User: How does a binder grip a site that combines greasy helix faces, an exposed strand edge and acidic side chains? The target is a putative pterin-4-alpha-carbinolamine dehydratase from Litorimonas taeanensis.

Target sequence: METLNPKDVAQDLDGWTGGDDFITKVFRFDDFAQAFGWMTQIAIIADKMDHHPEWFNVYNRVDVTLTTHDAGGVTEKDVTLAKAMEKAAT

Starting minibinder, 67 residues: MEEEVEEEEARFDSLLAALAAAFEFRRRADDDDDDDYYFALYIIPRRDGDGRRGWVARFYRYRRRRR

The two are predicted to dock like this:
Amino acid sequence: METLNPKDVAQDLDGWTGGDDFITKVFRFDDFAQAFGWMTQIAIIADKMDHHPEWFNVYNRVDVTLTTHDAGGVTEKDVTLAKAMEKAAT
Amino acid sequence: MEEEVEEEEARFDSLLAALAAAFEFRRRADDDDDDDYYFALYIIPRRDGDGRRGWVARFYRYRRRRR
Repeated sequence: METLNPKDVAQDLDGWTGGDDFITKVFRFDDFAQAFGWMTQIAIIADKMDHHPEWFNVYNRVDVTLTTHDAGGVTEKDVTLAKAMEKAAT
Repeated sequence: MEEEVEEEEARFDSLLAALAAAFEFRRRADDDDDDDYYFALYIIPRRDGDGRRGWVARFYRYRRRRR
């Protein structure tokens, strides 16, 4: 598995931050229903690609962290999932 | 001992199952009263001791108001 530079990856994405071995973004929605609906949509996408996020939800906010544990860092799977998250949130 | 701090943790074989449980936990709290409680949920992929993939969900409920 190939790892990528998280800060370089985050620069090419909208609103993401690169940490040591992860990328992260805070998503905000109008209310819990929209946040949870978005999370459910993303869960289905994540299952299809067999790659899943670490996330924290409170009310209308979802804090997302993406990393590939088996690779020890950020991979193309994290980038693909991040793009899907952004598309579904528009 | 701690006031009104509630945490629940459960493990699931799928992310969708974890979300369904989170929804039920959140829905029950939302039906209680006004927004007297701080509700949050945290879901992460977690391998067990055998290396099997699973998901750990933690549900949080905290009292926000002074009485």

Advisor: It has to cover nonpolar surface while satisfying the polar groups it buries. All structures and outcomes here come from computation, not from experiment. Each step edits the parent, the best design so far, and its edits carry forward only if it improves on that parent. Residues belong to the binder unless marked as the target's.

User: Ile43 packs against target Trp55 and shares a backbone hydrogen bond with it. Would you expect asparagine in place of Ile43 to destabilise the complex?

Advisor: Yes, the complex is likely destabilised. No reliable binding arrangement emerges, so the reason is uncertain, but asparagine is polar and suits strands less well than isoleucine.

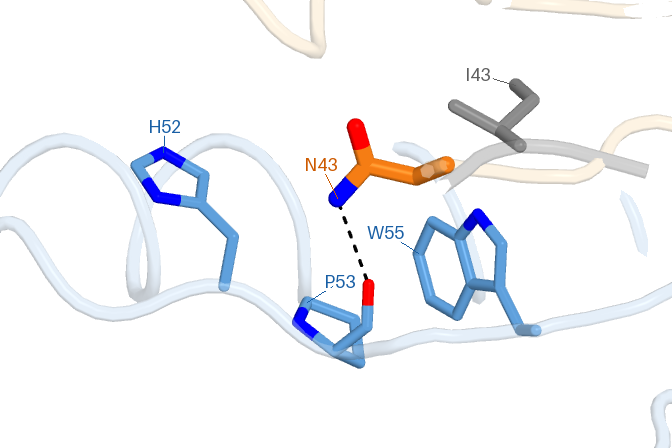
Asparagine (orange) in place of Ile43 (gray), with target His52, Pro53 and Trp55 (blue). Only one of the repeated predictions is pictured each time, with dashes for its possible hydrogen bonds; the text goes by what most predictions agree on, which may be fewer bonds.

User: Glu4 has no lasting target contact, while the binder's Trp55 rests on target His52. With arginine in place of Glu4 and phenylalanine in place of Trp55, do we lose affinity?

Advisor: No, we gain predicted affinity, and this becomes the parent. Phe55 still meets target His52, and Pro45 now packs against target His52 and Pro53. The smaller ring may let that region settle closer, though neither edit is tested alone.

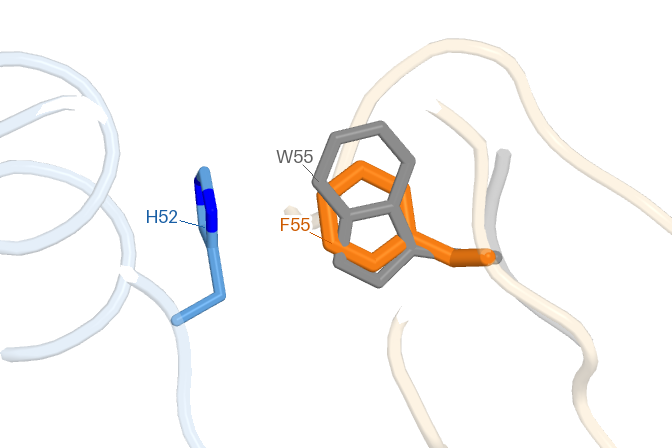
Phenylalanine in place of binder Trp55, with target His52.

User: Leu41 touches target Asn57 and pairs with its backbone. Does phenylalanine in place of Leu41 leave binding unchanged?

Advisor: No, predicted binding goes up, and the edit is kept. Phe41 preserves the pairing and also reaches target Phe36 and Met39. Filling this nonpolar space probably outweighs the hydrogen bond that Tyr42 loses to target Glu54.

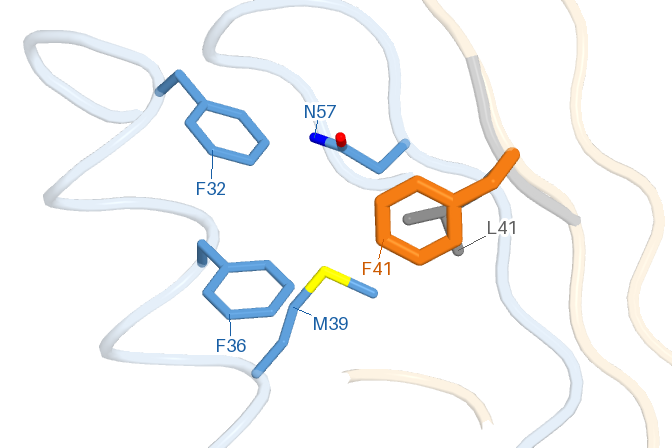
Phenylalanine in place of Leu41, with target Phe32, Phe36, Met39 and Asn57.

User: In the helix, Leu15 contacts target Ala43, His52 and Trp55, and Phe23 contacts target Phe32 and Phe36. Met1 and Arg65 have no stable target partners. Would serine in place of Met1, methionine in place of Leu15, leucine in place of Phe23 and proline in place of Arg65 destabilise the complex?

Advisor: No, the complex is likely stabilised, and all four carry forward. Met15 adds target Pro53, Leu23 keeps both aromatic partners, and Tyr38 gains target Val58. Flexible methionine may fit its recess well, but no single edit can take the credit.

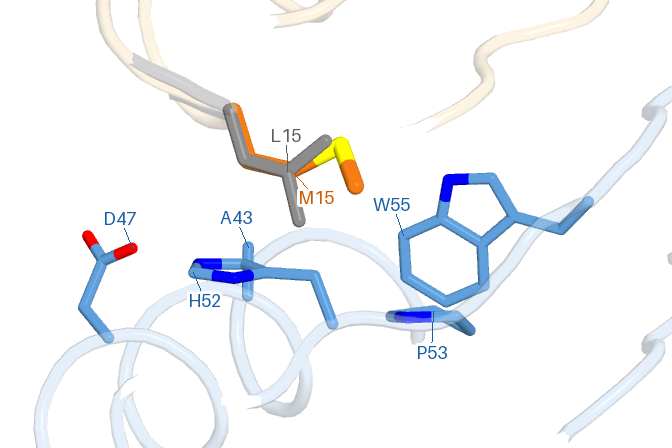
Methionine in place of Leu15, with target Ala43, His52, Pro53 and Trp55.

User: Met15 fills that recess, and Pro45 lies against target His52, Pro53 and Glu54. With serine in place of Met15 and tryptophan in place of Pro45, do we lose affinity?

Advisor: Yes, predicted affinity falls. Ser15 only grazes target Ala43 and Asp47, and Trp45 retains just target His52. Serine is probably too small and tryptophan a poor fit, though either could dominate.

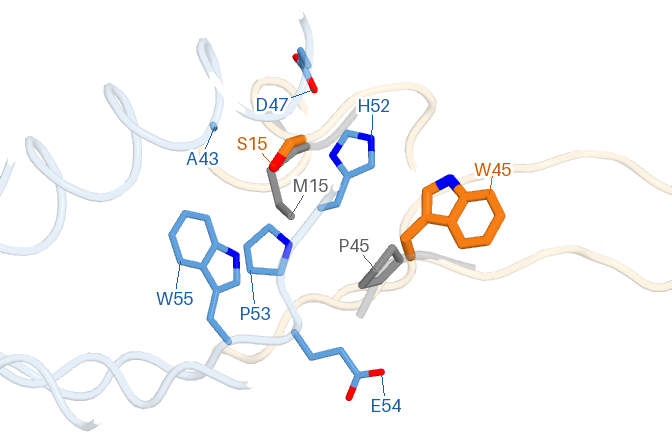
Serine in place of Met15 and tryptophan in place of Pro45, with target Ala43, His52 and Pro53.

User: Ala40 touches target Phe56 and Val58, and Tyr42 touches target Trp55 and Phe56. Do glycine in place of Ala40 and glutamate in place of Tyr42 leave binding unchanged?

Advisor: Yes, predicted binding is about the same, so the parent stays. Gly40 makes little contact, but Glu42 still meets target Phe56, and Tyr60 joins it there, perhaps compensating.

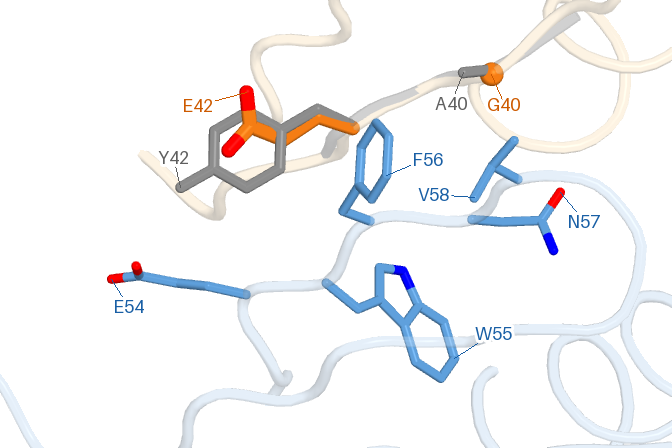
Glycine in place of Ala40 and glutamate in place of Tyr42, with target Trp55, Phe56 and Val58.

User: Phe39 only brushes target Asn57, Val58 and Tyr59. Would proline in place of Phe39, again with glutamate in place of Tyr42, destabilise the complex?

Advisor: No, stability likely stays the same. Pro39 skims target Val58, while Glu42 and Tyr60 meet target Phe56. Proline often disrupts strands, but may be tolerated because this position makes no backbone bond to the target.

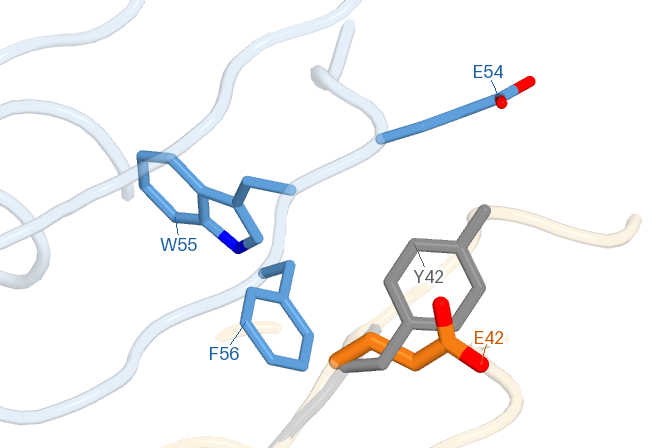
Glutamate in place of Tyr42, with target Glu54, Trp55 and Phe56.

User: Loop residue Arg53 forms salt bridges with target Asp47 and Asp50, bonds to the former's backbone and leans on target His52. Asp34 has no regular target contact. With serine in place of Asp34 and leucine in place of Arg53, do we lose affinity?

Advisor: No, predicted affinity is kept. Leu53 hardly reaches the target, and Arg47 also loses its bridge to target Asp50. These charge pairs may add little because water competes for them.

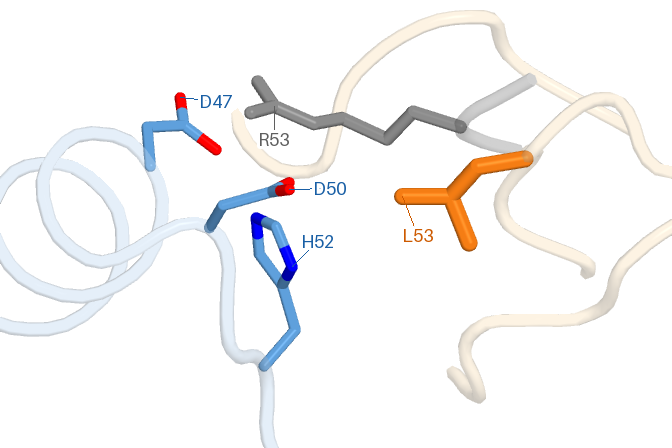
Leucine in place of Arg53, with target Asp47, Asp50 and His52.

User: Met15 reaches target Pro53 from its recess, and Tyr42 lies on target Trp55 and Phe56. Do leucine in place of Met15 and arginine in place of Tyr42 leave binding unchanged?

Advisor: Yes, modelled binding is essentially unchanged. Leu15 gives up target Pro53 and Arg42 keeps only target Phe56, but Leu19 and Ile43 pick up target Trp55. Either nonpolar side chain seems adequate at position 15.

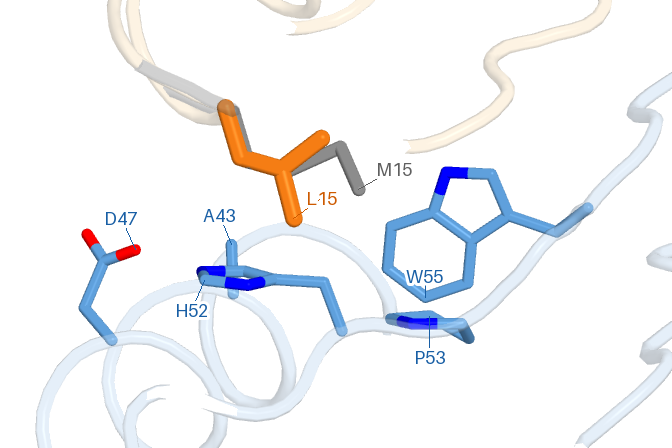
Leucine in place of Met15, with target Ala43, His52, Pro53 and Trp55.

User: Phe41 contacts target Phe36, Met39 and Asn57, and Pro45 covers target His52 through Glu54. Would isoleucine in place of Phe41 and threonine in place of Pro45 destabilise the complex?

Advisor: Yes, it is likely destabilised. Ile41 keeps the backbone bond but misses target Met39, and Thr45 makes only glancing contact. Looser packing at either position could be responsible.

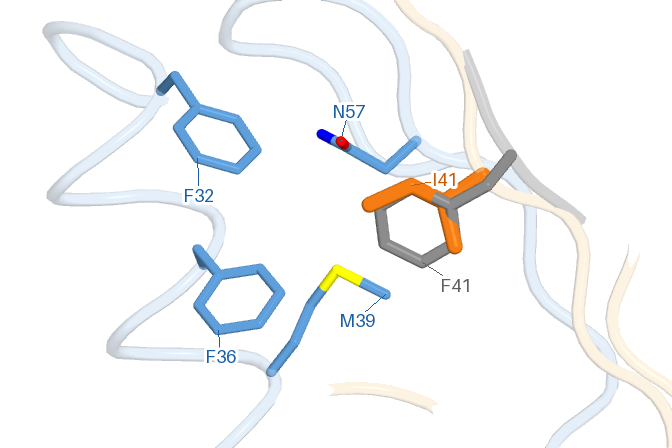
Isoleucine in place of Phe41, with target Phe36, Met39 and Asn57.

User: Tyr38 rests on target Val58 and Tyr59, Tyr42 on the target's aromatic pair, and Arg53 on its aspartates; Phe59 has no settled target contact. With glutamine in place of Tyr38, lysine in place of Tyr42, leucine in place of Arg53 and leucine in place of Phe59, do we lose affinity?

Advisor: No, computed affinity holds. Gln38 retains target Val58 and Lys42 forms a salt bridge with target Glu54, while the loop's bridges and Arg64's bond to target Tyr59 disappear. These contacts may be minor, or the changes may offset each other.

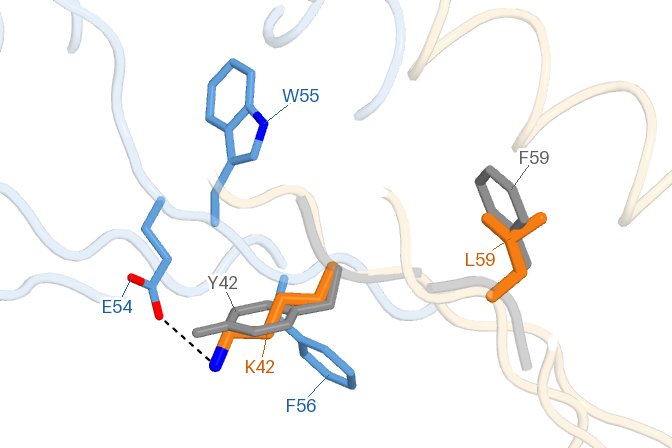
Lysine in place of Tyr42 and leucine in place of Phe59, with target Glu54, Trp55 and Phe56.

User: Arg52 has no persistent target partner, whereas Tyr42 has target Trp55 and Phe56. Do glutamate in place of Tyr42 and valine in place of Arg52 leave binding unchanged?

Advisor: Yes, it is predicted to stay about level. Glu42 and Tyr60 again meet target Phe56. Arg47 and Arg53 each lose a salt bridge, further suggesting that those are dispensable.

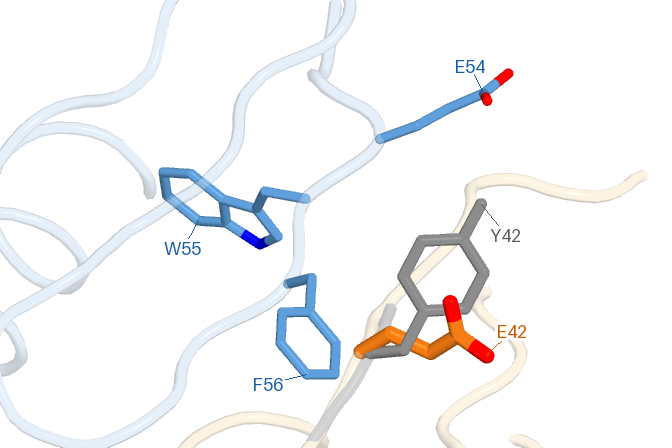
Glutamate in place of Tyr42, with target Glu54, Trp55 and Phe56.

User: Tyr42 and Arg53 have those same aromatic and acidic partners, while Glu7 and Tyr62 lack steady ones on the target. Would valine in place of Glu7, arginine in place of Tyr42, leucine in place of Arg53 and valine in place of Tyr62 destabilise the complex?

Advisor: No, stability likely stays the same. Arg42 bridges to target Glu54 and touches target Phe56, while the loop's bridges go. Position 42 seems to accept either charge, perhaps because every replacement still reaches that ring.

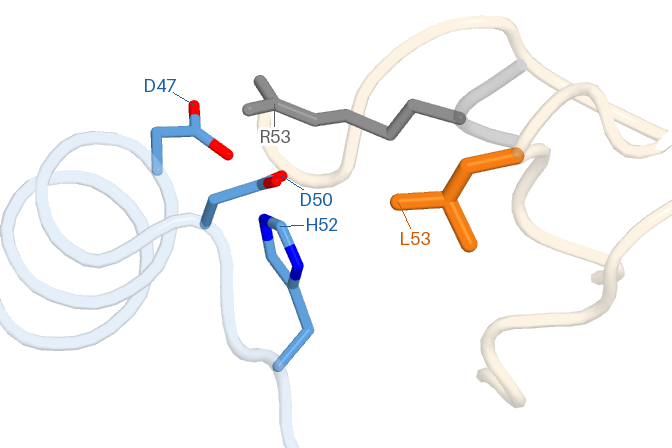
Leucine in place of Arg53, with target Asp47, Asp50 and His52.

User: Tyr38 covers target Val58 and Tyr59, and Ile43 pairs with the backbone of target Trp55. With valine in place of Tyr38 and tyrosine in place of Ile43, do we lose affinity?

Advisor: Yes, predicted affinity falls sharply. Val38 scarcely reaches target Val58. Tyr43 keeps the pairing and presses against target Met39 and Trp55, but Phe41 loses target Phe36. The added ring may crowd the core, although the valine could share the blame.

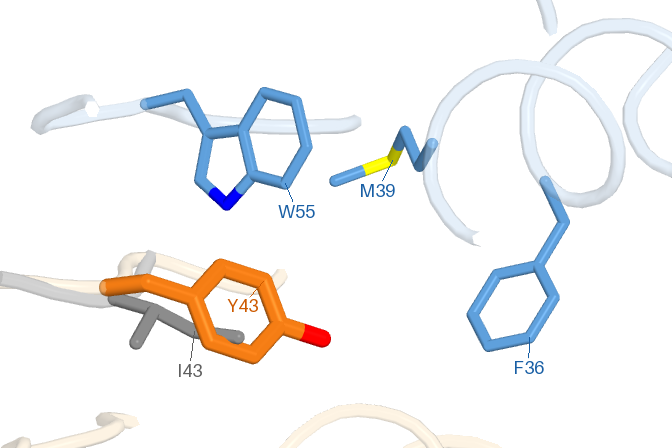
Tyrosine in place of Ile43, with target Phe36, Met39 and Trp55.

User: Arg64, in the tail, hydrogen bonds to target Tyr59. Does tyrosine in place of Arg64 leave binding unchanged?

Advisor: Yes, predicted binding is much the same. Tyr64 bonds to the same partner, so a positive charge seems unnecessary here.

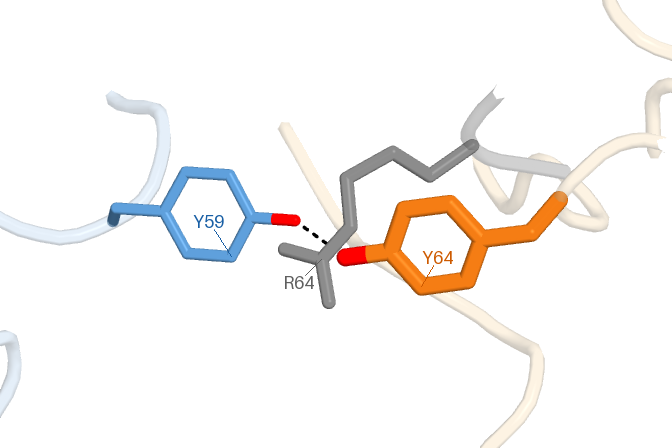
Tyrosine in place of Arg64, with target Tyr59.

User: Leu16 sits against target Ala43 and Ile44, and the binder's own Ile44 against target Glu54. Would glutamine in place of Leu16 and tyrosine in place of Ile44 destabilise the complex?

Advisor: No, stability likely holds. Gln16 only skims the target helix, while Tyr44 retains target Glu54 and Tyr42 gains a hydrogen bond to it. Position 16 may be peripheral enough to accept a polar group.

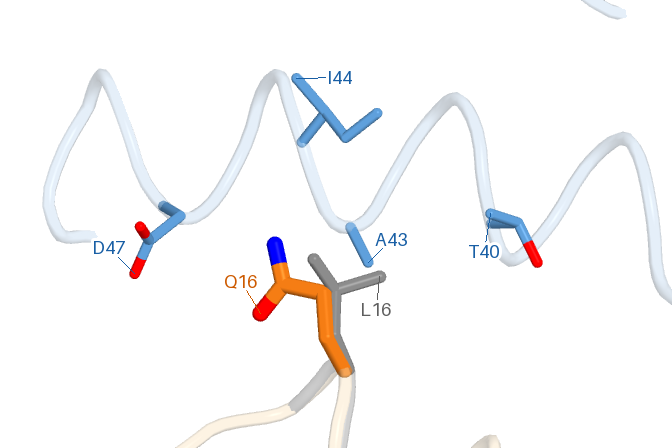
Glutamine in place of Leu16, with target Thr40, Ala43, Ile44 and Asp47.

User: Phe41 nestles against target Phe36, Met39 and Asn57. With tryptophan in place of Phe41, do we lose affinity?

Advisor: Yes, predicted affinity falls. Trp41 keeps all those partners and adds a hydrogen bond to target Asn57, so the contacts do not explain the loss. The larger ring may strain the fit.

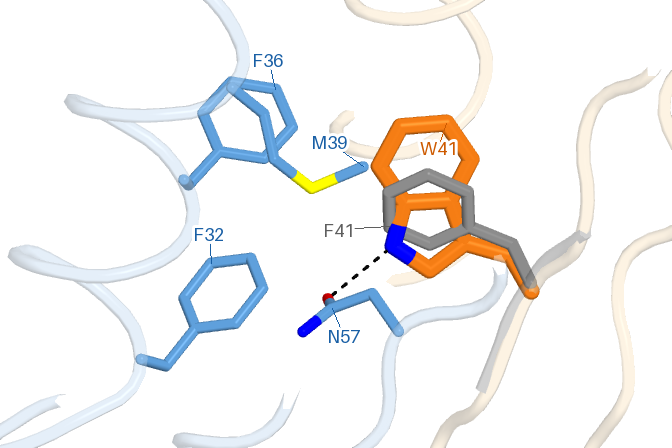
Tryptophan in place of Phe41, with target Phe32, Phe36, Met39 and Asn57.

User: Leu23 touches target Phe32 and Phe36, and Arg53 bridges to the target's aspartates. Do phenylalanine in place of Leu23 and leucine in place of Arg53 leave binding unchanged?

Advisor: Yes, computed binding is about unchanged. Phe23 covers the same rings, and the loop again sheds its salt bridges. Either nonpolar residue appears to serve at position 23.

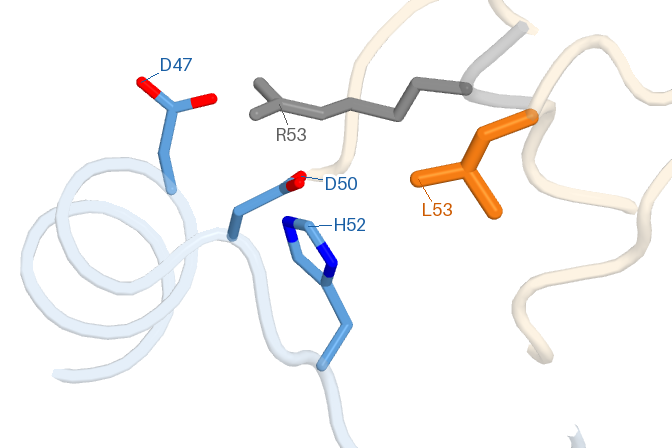
Leucine in place of Arg53, with target Asp47, Asp50 and His52.

User: Which design is best overall, and what does this target want?

Advisor: The parent from the fourth step, predicted to bind far better than the start: SEERVEEEEARFDSMLAALAAALEFRRRADDDDDDDYYFAFYIIPRRDGDGRRGFVARFYRYRRPRR

It carries Ser1, Arg4, Met15, Leu23, Phe41, Phe55 and Pro65.

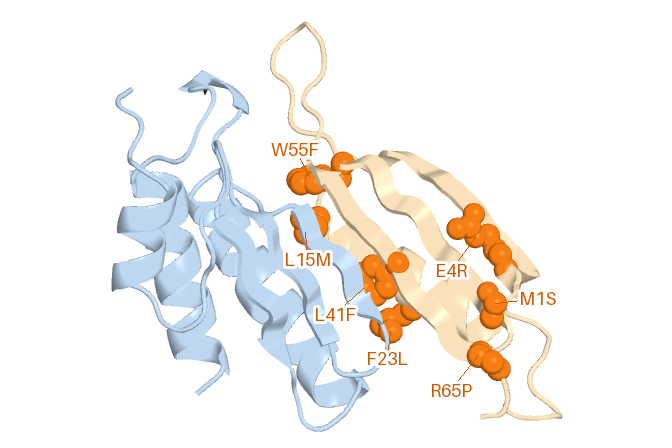
The final complex, target pale blue and binder pale orange, with side chains that differ from the start as orange spheres.

The predictions favor a strand whose positions 41 and 43 pair with the backbone of target Asn57 and Trp55, beside a helix whose nonpolar positions 15, 19 and 23 cover the target's helical face. Phenylalanine at 41, reaching target Phe36 and Met39, is the clearest preference, beating both leucine and tryptophan. They also favor isoleucine at 43, methionine or leucine at 15, and leucine or phenylalanine at 23. Proline at 45 and phenylalanine at 55 appear to suit the area around target His52, though that evidence comes from combined edits.

They argue against asparagine at 43 and, less certainly, tyrosine at 43, valine at 38, isoleucine at 41, serine at 15 or replacing Pro45. Position 42 and the loop's salt bridges allow much more freedom, so the predictions favor a close nonpolar fit around the paired strand over extra charge pairs.